Substitutions in an antibody against a bacterial DUF4911 protein

The target was a bacterial DUF4911 domain-containing protein: MMDTMAATSLACLRIRIAPEQIYFLKFILEAYDNLTIMSTVDRVEGVVELKYPLELEQDVKGVLQSMSRRLGLEDFNS

The starting antibody Fv, with its heavy chain (HC) and light chain (LC) each numbered sequentially, was: VH: QVQLQESGPGLVKPSETLSLTCTVSGFSSGLLYYHWVRQAPGKGLEWLGVILATGKTIYNTPFTSRLTISVDTSKNQFSLKLSSVTAADTAVYYCARADIRLNIHWGQGTLVTVSS VL: EIVLTQSPDFQSVTPKEKVTITCRASQSIRTNLHWYQQKPDQSPKLLIKHADELVSGIPSRFSGSGSGTDFTLTINSLEAEDAATYYCQQWFSSPPTFGQGTKLEIK

Every structure and effect described here was predicted by computer rather than measured.

The first variant carried HC L31I, in CDR-H1, where the leucine rested against target I28, A31 and Y32. Incorporating it was predicted to boost affinity greatly over the starting design, and it became the reference, the design on which substitutions were built and judged. Isoleucine touched the same residues, while HC K56 lost a salt bridge to target E30 and LC N32 lost a hydrogen bond to the target R70 backbone. These contacts did not explain the gain, though isoleucine's branching near the backbone may have fitted this hydrophobic patch better.

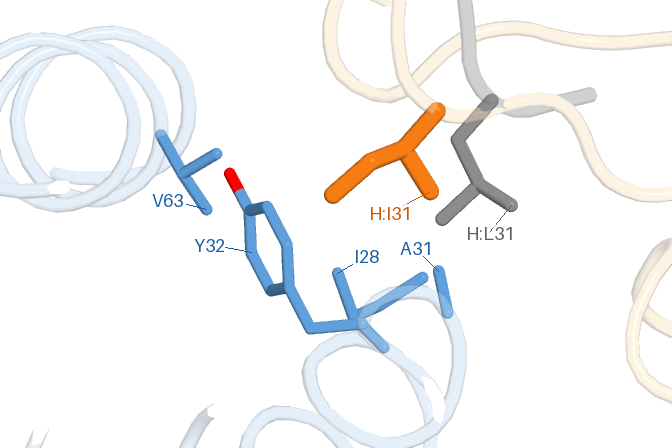
HC L31I beside target I28, A31, Y32 and V63, with the old side chain in gray, the new one in orange and target residues in blue. Here and below, any dashes link polar atoms that lie close in one sampled model; the description keeps to bonds found in a majority of the models.

HC R101H + LC R30G replaced two arginines. HC R101, in CDR-H3, had hydrogen-bonded to target S66, and LC R30, in CDR-L1, had lain against target A18. In this variant, predicted recognition of the target was far poorer. The complex could not be modelled with confidence, so there were no new contacts to interpret, and neither substitution could be blamed alone.

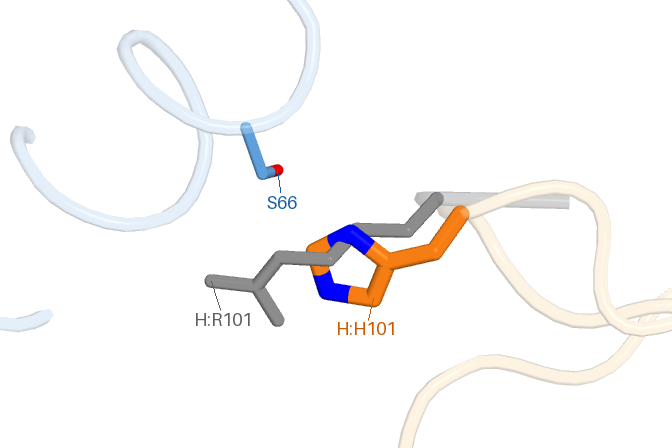
HC R101H beside target S66.

Next came HC Y33L + HC I100L. The CDR-H1 tyrosine had touched target I28, and the CDR-H3 isoleucine had sat among target I28, V63, S66 and M67. Placed in the reference, the pair seemed favorable to predicted binding, and both substitutions were carried forward. HC L100 kept the same partners, while HC L33 met target F24 instead of I28, and LC W91 lost a backbone hydrogen bond to target Y23. The leucines may have fitted the largely nonpolar helical surface more comfortably, but their separate contributions were unknown.

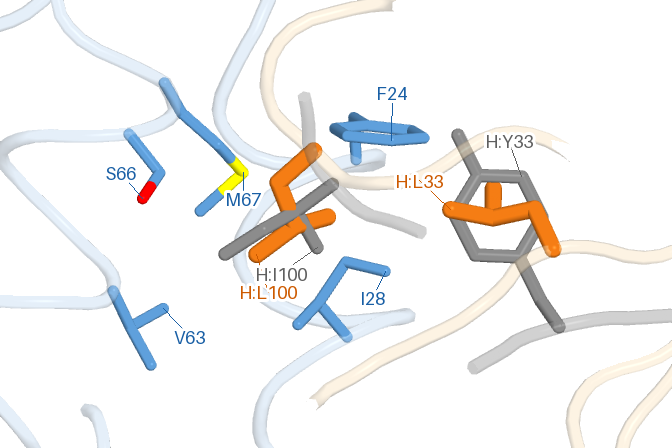
HC Y33L + HC I100L with target F24, I28, V63, S66 and M67.

HC L33P + LC W91I changed two residues that touched target F24. The tryptophan, in CDR-L3, also lay against target R70 and made a backbone hydrogen bond to it. Incorporating the pair was predicted to reduce affinity sharply, and it was dropped. No reliable binding arrangement emerged. Proline may have distorted CDR-H1, or isoleucine may have been too small to replace the broad tryptophan ring, but this variant could not separate those possibilities.

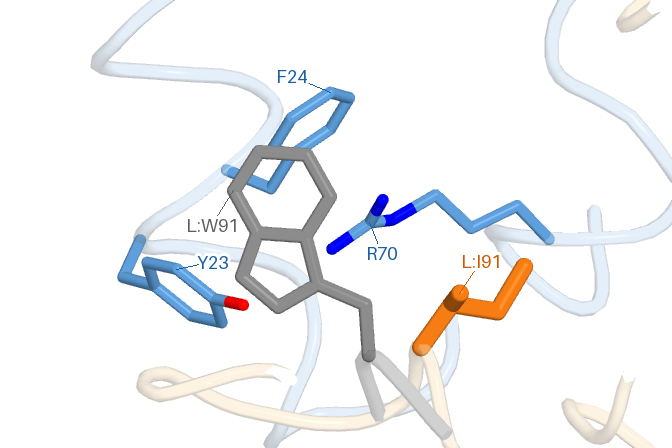
LC W91I beside target Y23, F24 and R70, with the variant overlaid on the reference's pose.

LC T31K changed a CDR-L1 threonine that only grazed target R69. In this variant, predicted recognition of the target was intact, and the reference stayed as it was. The lysine put a positive charge near that of target R69. Any repulsion was apparently small, perhaps because a flexible side chain at the edge of an interface can turn toward water.

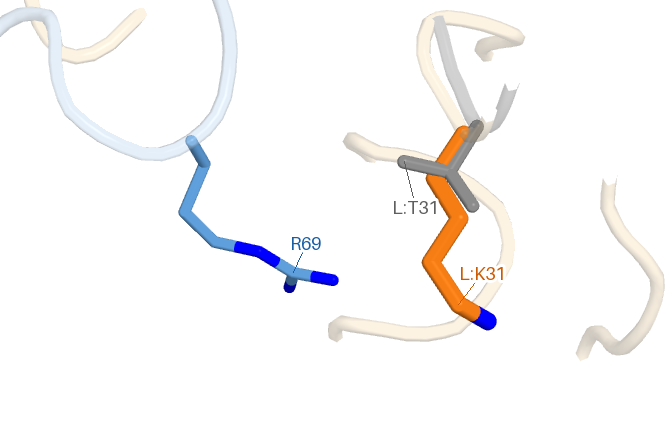
LC T31K beside target R69.

HC L100Y put a tyrosine where the CDR-H3 leucine met target I28, V63, S66 and M67. In the reference, this seemed strongly unfavorable to modelled binding. Tyrosine retained the other partners but lost target I28. HC L33 also came away from target F24 and HC K56 from target F27, although HC L52 gained a contact with target E30. The ring was probably too bulky for this spot and shifted the neighboring loops.

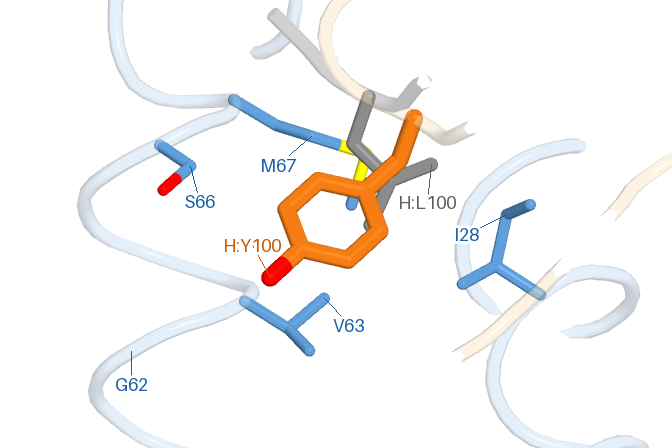
HC L100Y with target I28, G62, V63, S66 and M67.

HC L100S exchanged the same leucine, with its mostly nonpolar partners, for serine. Incorporating it was expected to reduce affinity, so leucine stayed. Serine hydrogen-bonded to target S66 and touched M67, but no longer reached target I28 or V63. The new polar bond likely could not repay the lost hydrophobic packing. Together with the tyrosine result, this suggested a site suited to a medium-sized aliphatic side chain.

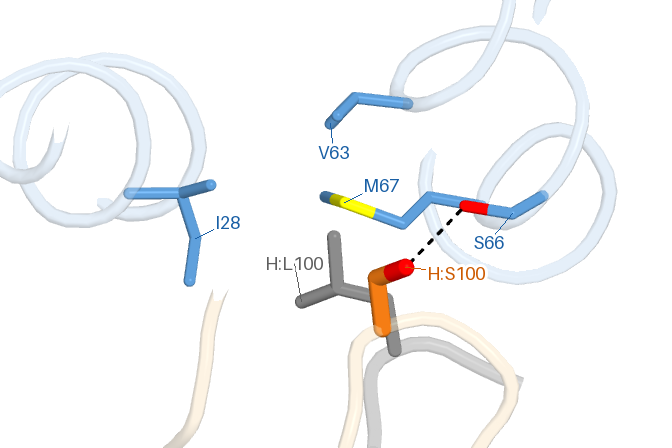
HC L100S with target I28, V63, S66 and M67.

HC L33W + HC I58Y introduced two aromatic residues. The leucine had contacted target F24, and the isoleucine, in CDR-H2, had contacted target F27. In this variant, computed recognition of the target was much poorer, and neither substitution was kept. HC W33 touched both target F24 and I28, HC Y58 stayed on target F27, and HC L52 gained target A31, but HC L100 lost target I28. Tryptophan may have crowded that leucine out, although a cost from the tyrosine could not be excluded.

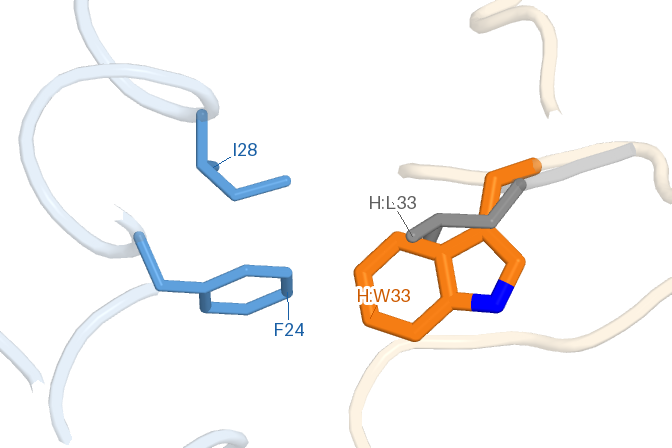
HC L33W beside target F24 and I28.

LC E53D shortened a CDR-L2 glutamate that formed a salt bridge with target R69. It seemed inconsequential for predicted binding and was not adopted. The aspartate only brushed the arginine, and the bridge was gone. Neighboring LC D52, which also paired with target R69, may have been enough to balance that charge.

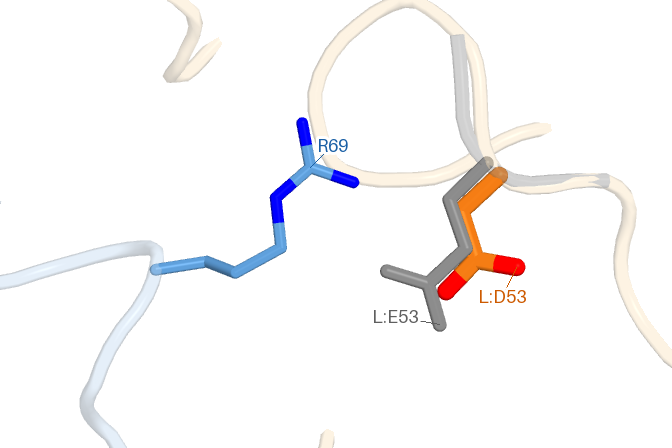
LC E53D beside target R69.

LC T31P returned to the CDR-L1 threonine at the fringe of target R69. Incorporating proline was not expected to alter affinity appreciably, and threonine was retained. Contact with the arginine remained marginal. With both lysine and proline tolerated, this position appeared to contribute little to the interface.

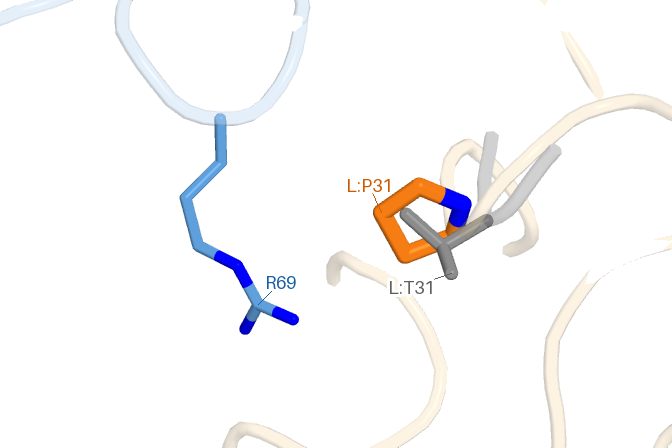
LC T31P beside target R69.

LC N32Y changed the next residue in that loop, an asparagine in light contact with target R69 and R70. In this variant, predicted recognition of the target was poorer, and it was set aside. Tyrosine rested against target Q21 and R70 and hydrogen-bonded to the backbone of the latter. Those added contacts did not account for the decline, though fitting a large ring among polar residues may have carried a cost.

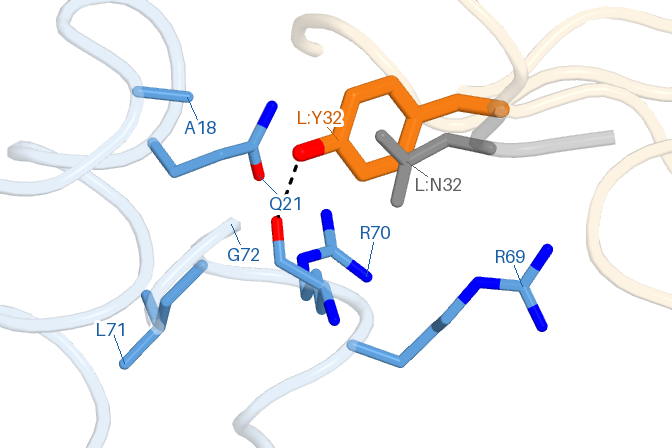
LC N32Y with target A18, Q21, R69 and R70.

HC R101L replaced the CDR-H3 arginine that touched and hydrogen-bonded to target S66. Placed in the reference, it seemed to make little difference to modelled binding, and it was not carried forward. Leucine still touched the serine without the hydrogen bond, while LC W91 and LC F92 gained backbone hydrogen bonds to target Y23. Either the arginine's bond mattered little or those gains offset its loss.

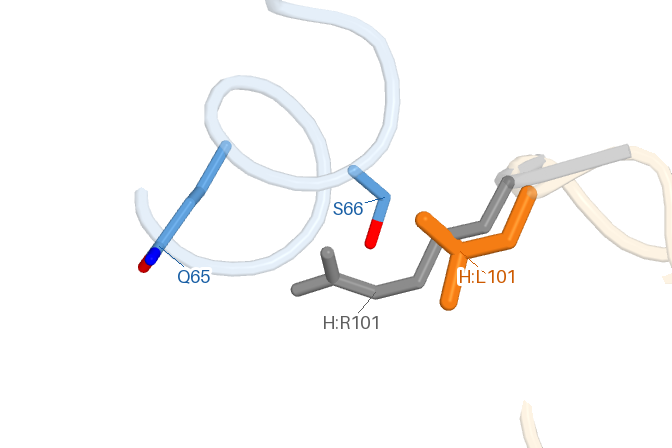
HC R101L beside target Q65 and S66.

HC R101S put a small polar residue in place of that same partner of target S66. Incorporating it was predicted to leave affinity about the same, so arginine remained. The new serine hydrogen-bonded to the backbone of target S66. Neither length nor positive charge appeared necessary here. That hinted that the earlier loss with HC R101H + LC R30G arose from the glycine, from histidine in particular, or from their combination.

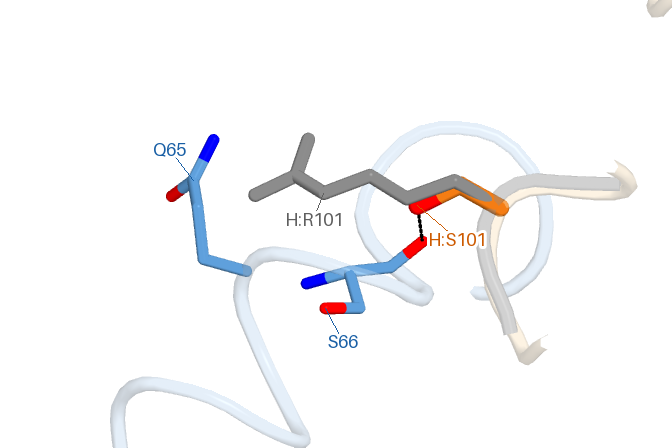
HC R101S beside target Q65 and S66.

LC S94T added a methyl group to a CDR-L3 serine that just reached target Y23. In this variant, computed recognition of the target was essentially unchanged, and the reference stood. Threonine made fuller contact with the tyrosine, and LC W91 gained a backbone hydrogen bond to target Q21. These additions were perhaps too modest to matter.

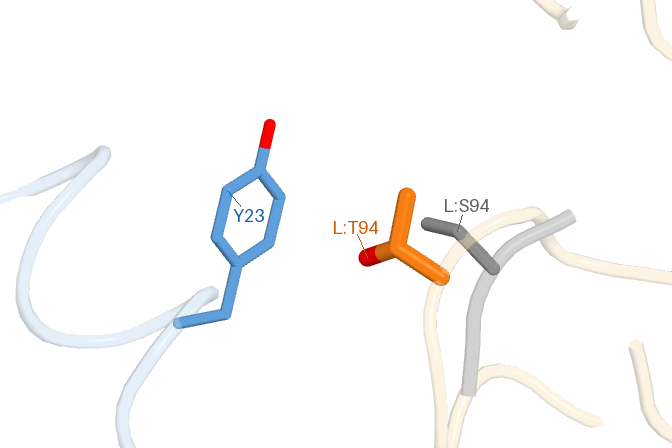
LC S94T beside target Y23.

HC K56F replaced a CDR-H2 lysine that lay against target F27 and A31. Placed in the reference, it seemed favorable to predicted binding, and it was kept. Phenylalanine rested on target E30 and A31, and HC L52 also gained target A31. Farther away, LC R30 formed a salt bridge with target E20 and touched target F76. The lysine had already lost its own salt bridge, so a rigid nonpolar ring may have served better for packing, though the distant changes could also have helped.

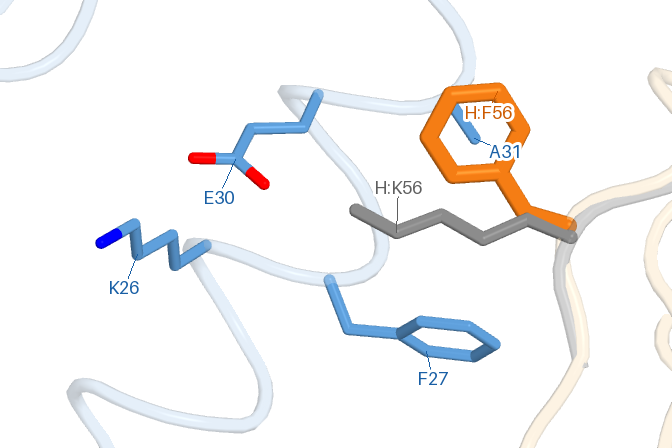
HC K56F with target K26, F27, E30 and A31.

The best design overall combined HC L31I + HC Y33L + HC K56F + HC I100L with an unchanged LC. It had a confidently modelled interface and was predicted to bind far better than the start. Its sequence was: VH: QVQLQESGPGLVKPSETLSLTCTVSGFSSGILLYHWVRQAPGKGLEWLGVILATGFTIYNTPFTSRLTISVDTSKNQFSLKLSSVTAADTAVYYCARADLRLNIHWGQGTLVTVSS VL: EIVLTQSPDFQSVTPKEKVTITCRASQSIRTNLHWYQQKPDQSPKLLIKHADELVSGIPSRFSGSGSGTDFTLTINSLEAEDAATYYCQQWFSSPPTFGQGTKLEIK

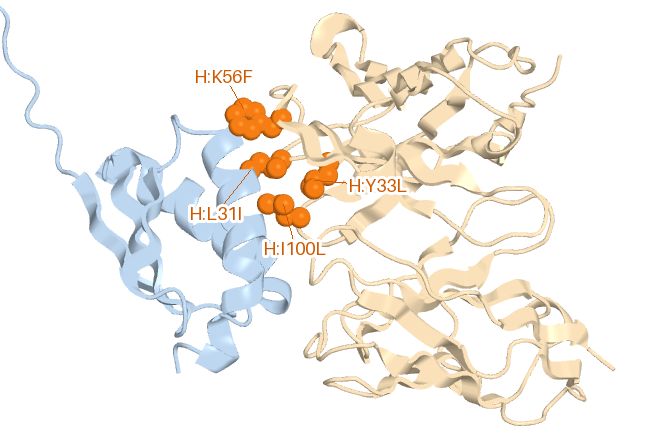
The final complex, with the target in pale blue, the antibody in pale orange and the side chains that differ from the start as orange spheres.

Taken together, the predictions favored hydrophobic HC side chains of the appropriate size against the helical surface formed by target F24, F27, I28, A31, V63 and M67. That meant isoleucine at HC 31, leucines at HC 33 and HC 100 (introduced together) and phenylalanine at HC 56, with HC V50, L52 and I58 covering target F27. The LC met a more polar region. Its aromatic W91 and F92 combined packing with backbone hydrogen bonds around target Q21, Y23, F24 and R70, while LC D52 and E53 paired with target R69, and LC R30 with target E20. HC 101, LC 31, LC 53 and LC 94 tolerated the single substitutions tried.

The predictions argued against tyrosine or serine at HC 100 and tyrosine at LC 32. They also disfavored HC L33W + HC I58Y, HC L33P + LC W91I and HC R101H + LC R30G, each judged only as a pair. Added contacts alone were a poor guide, and the modelled gains appeared to come from side chains that fitted the hydrophobic surface without crowding their neighbors.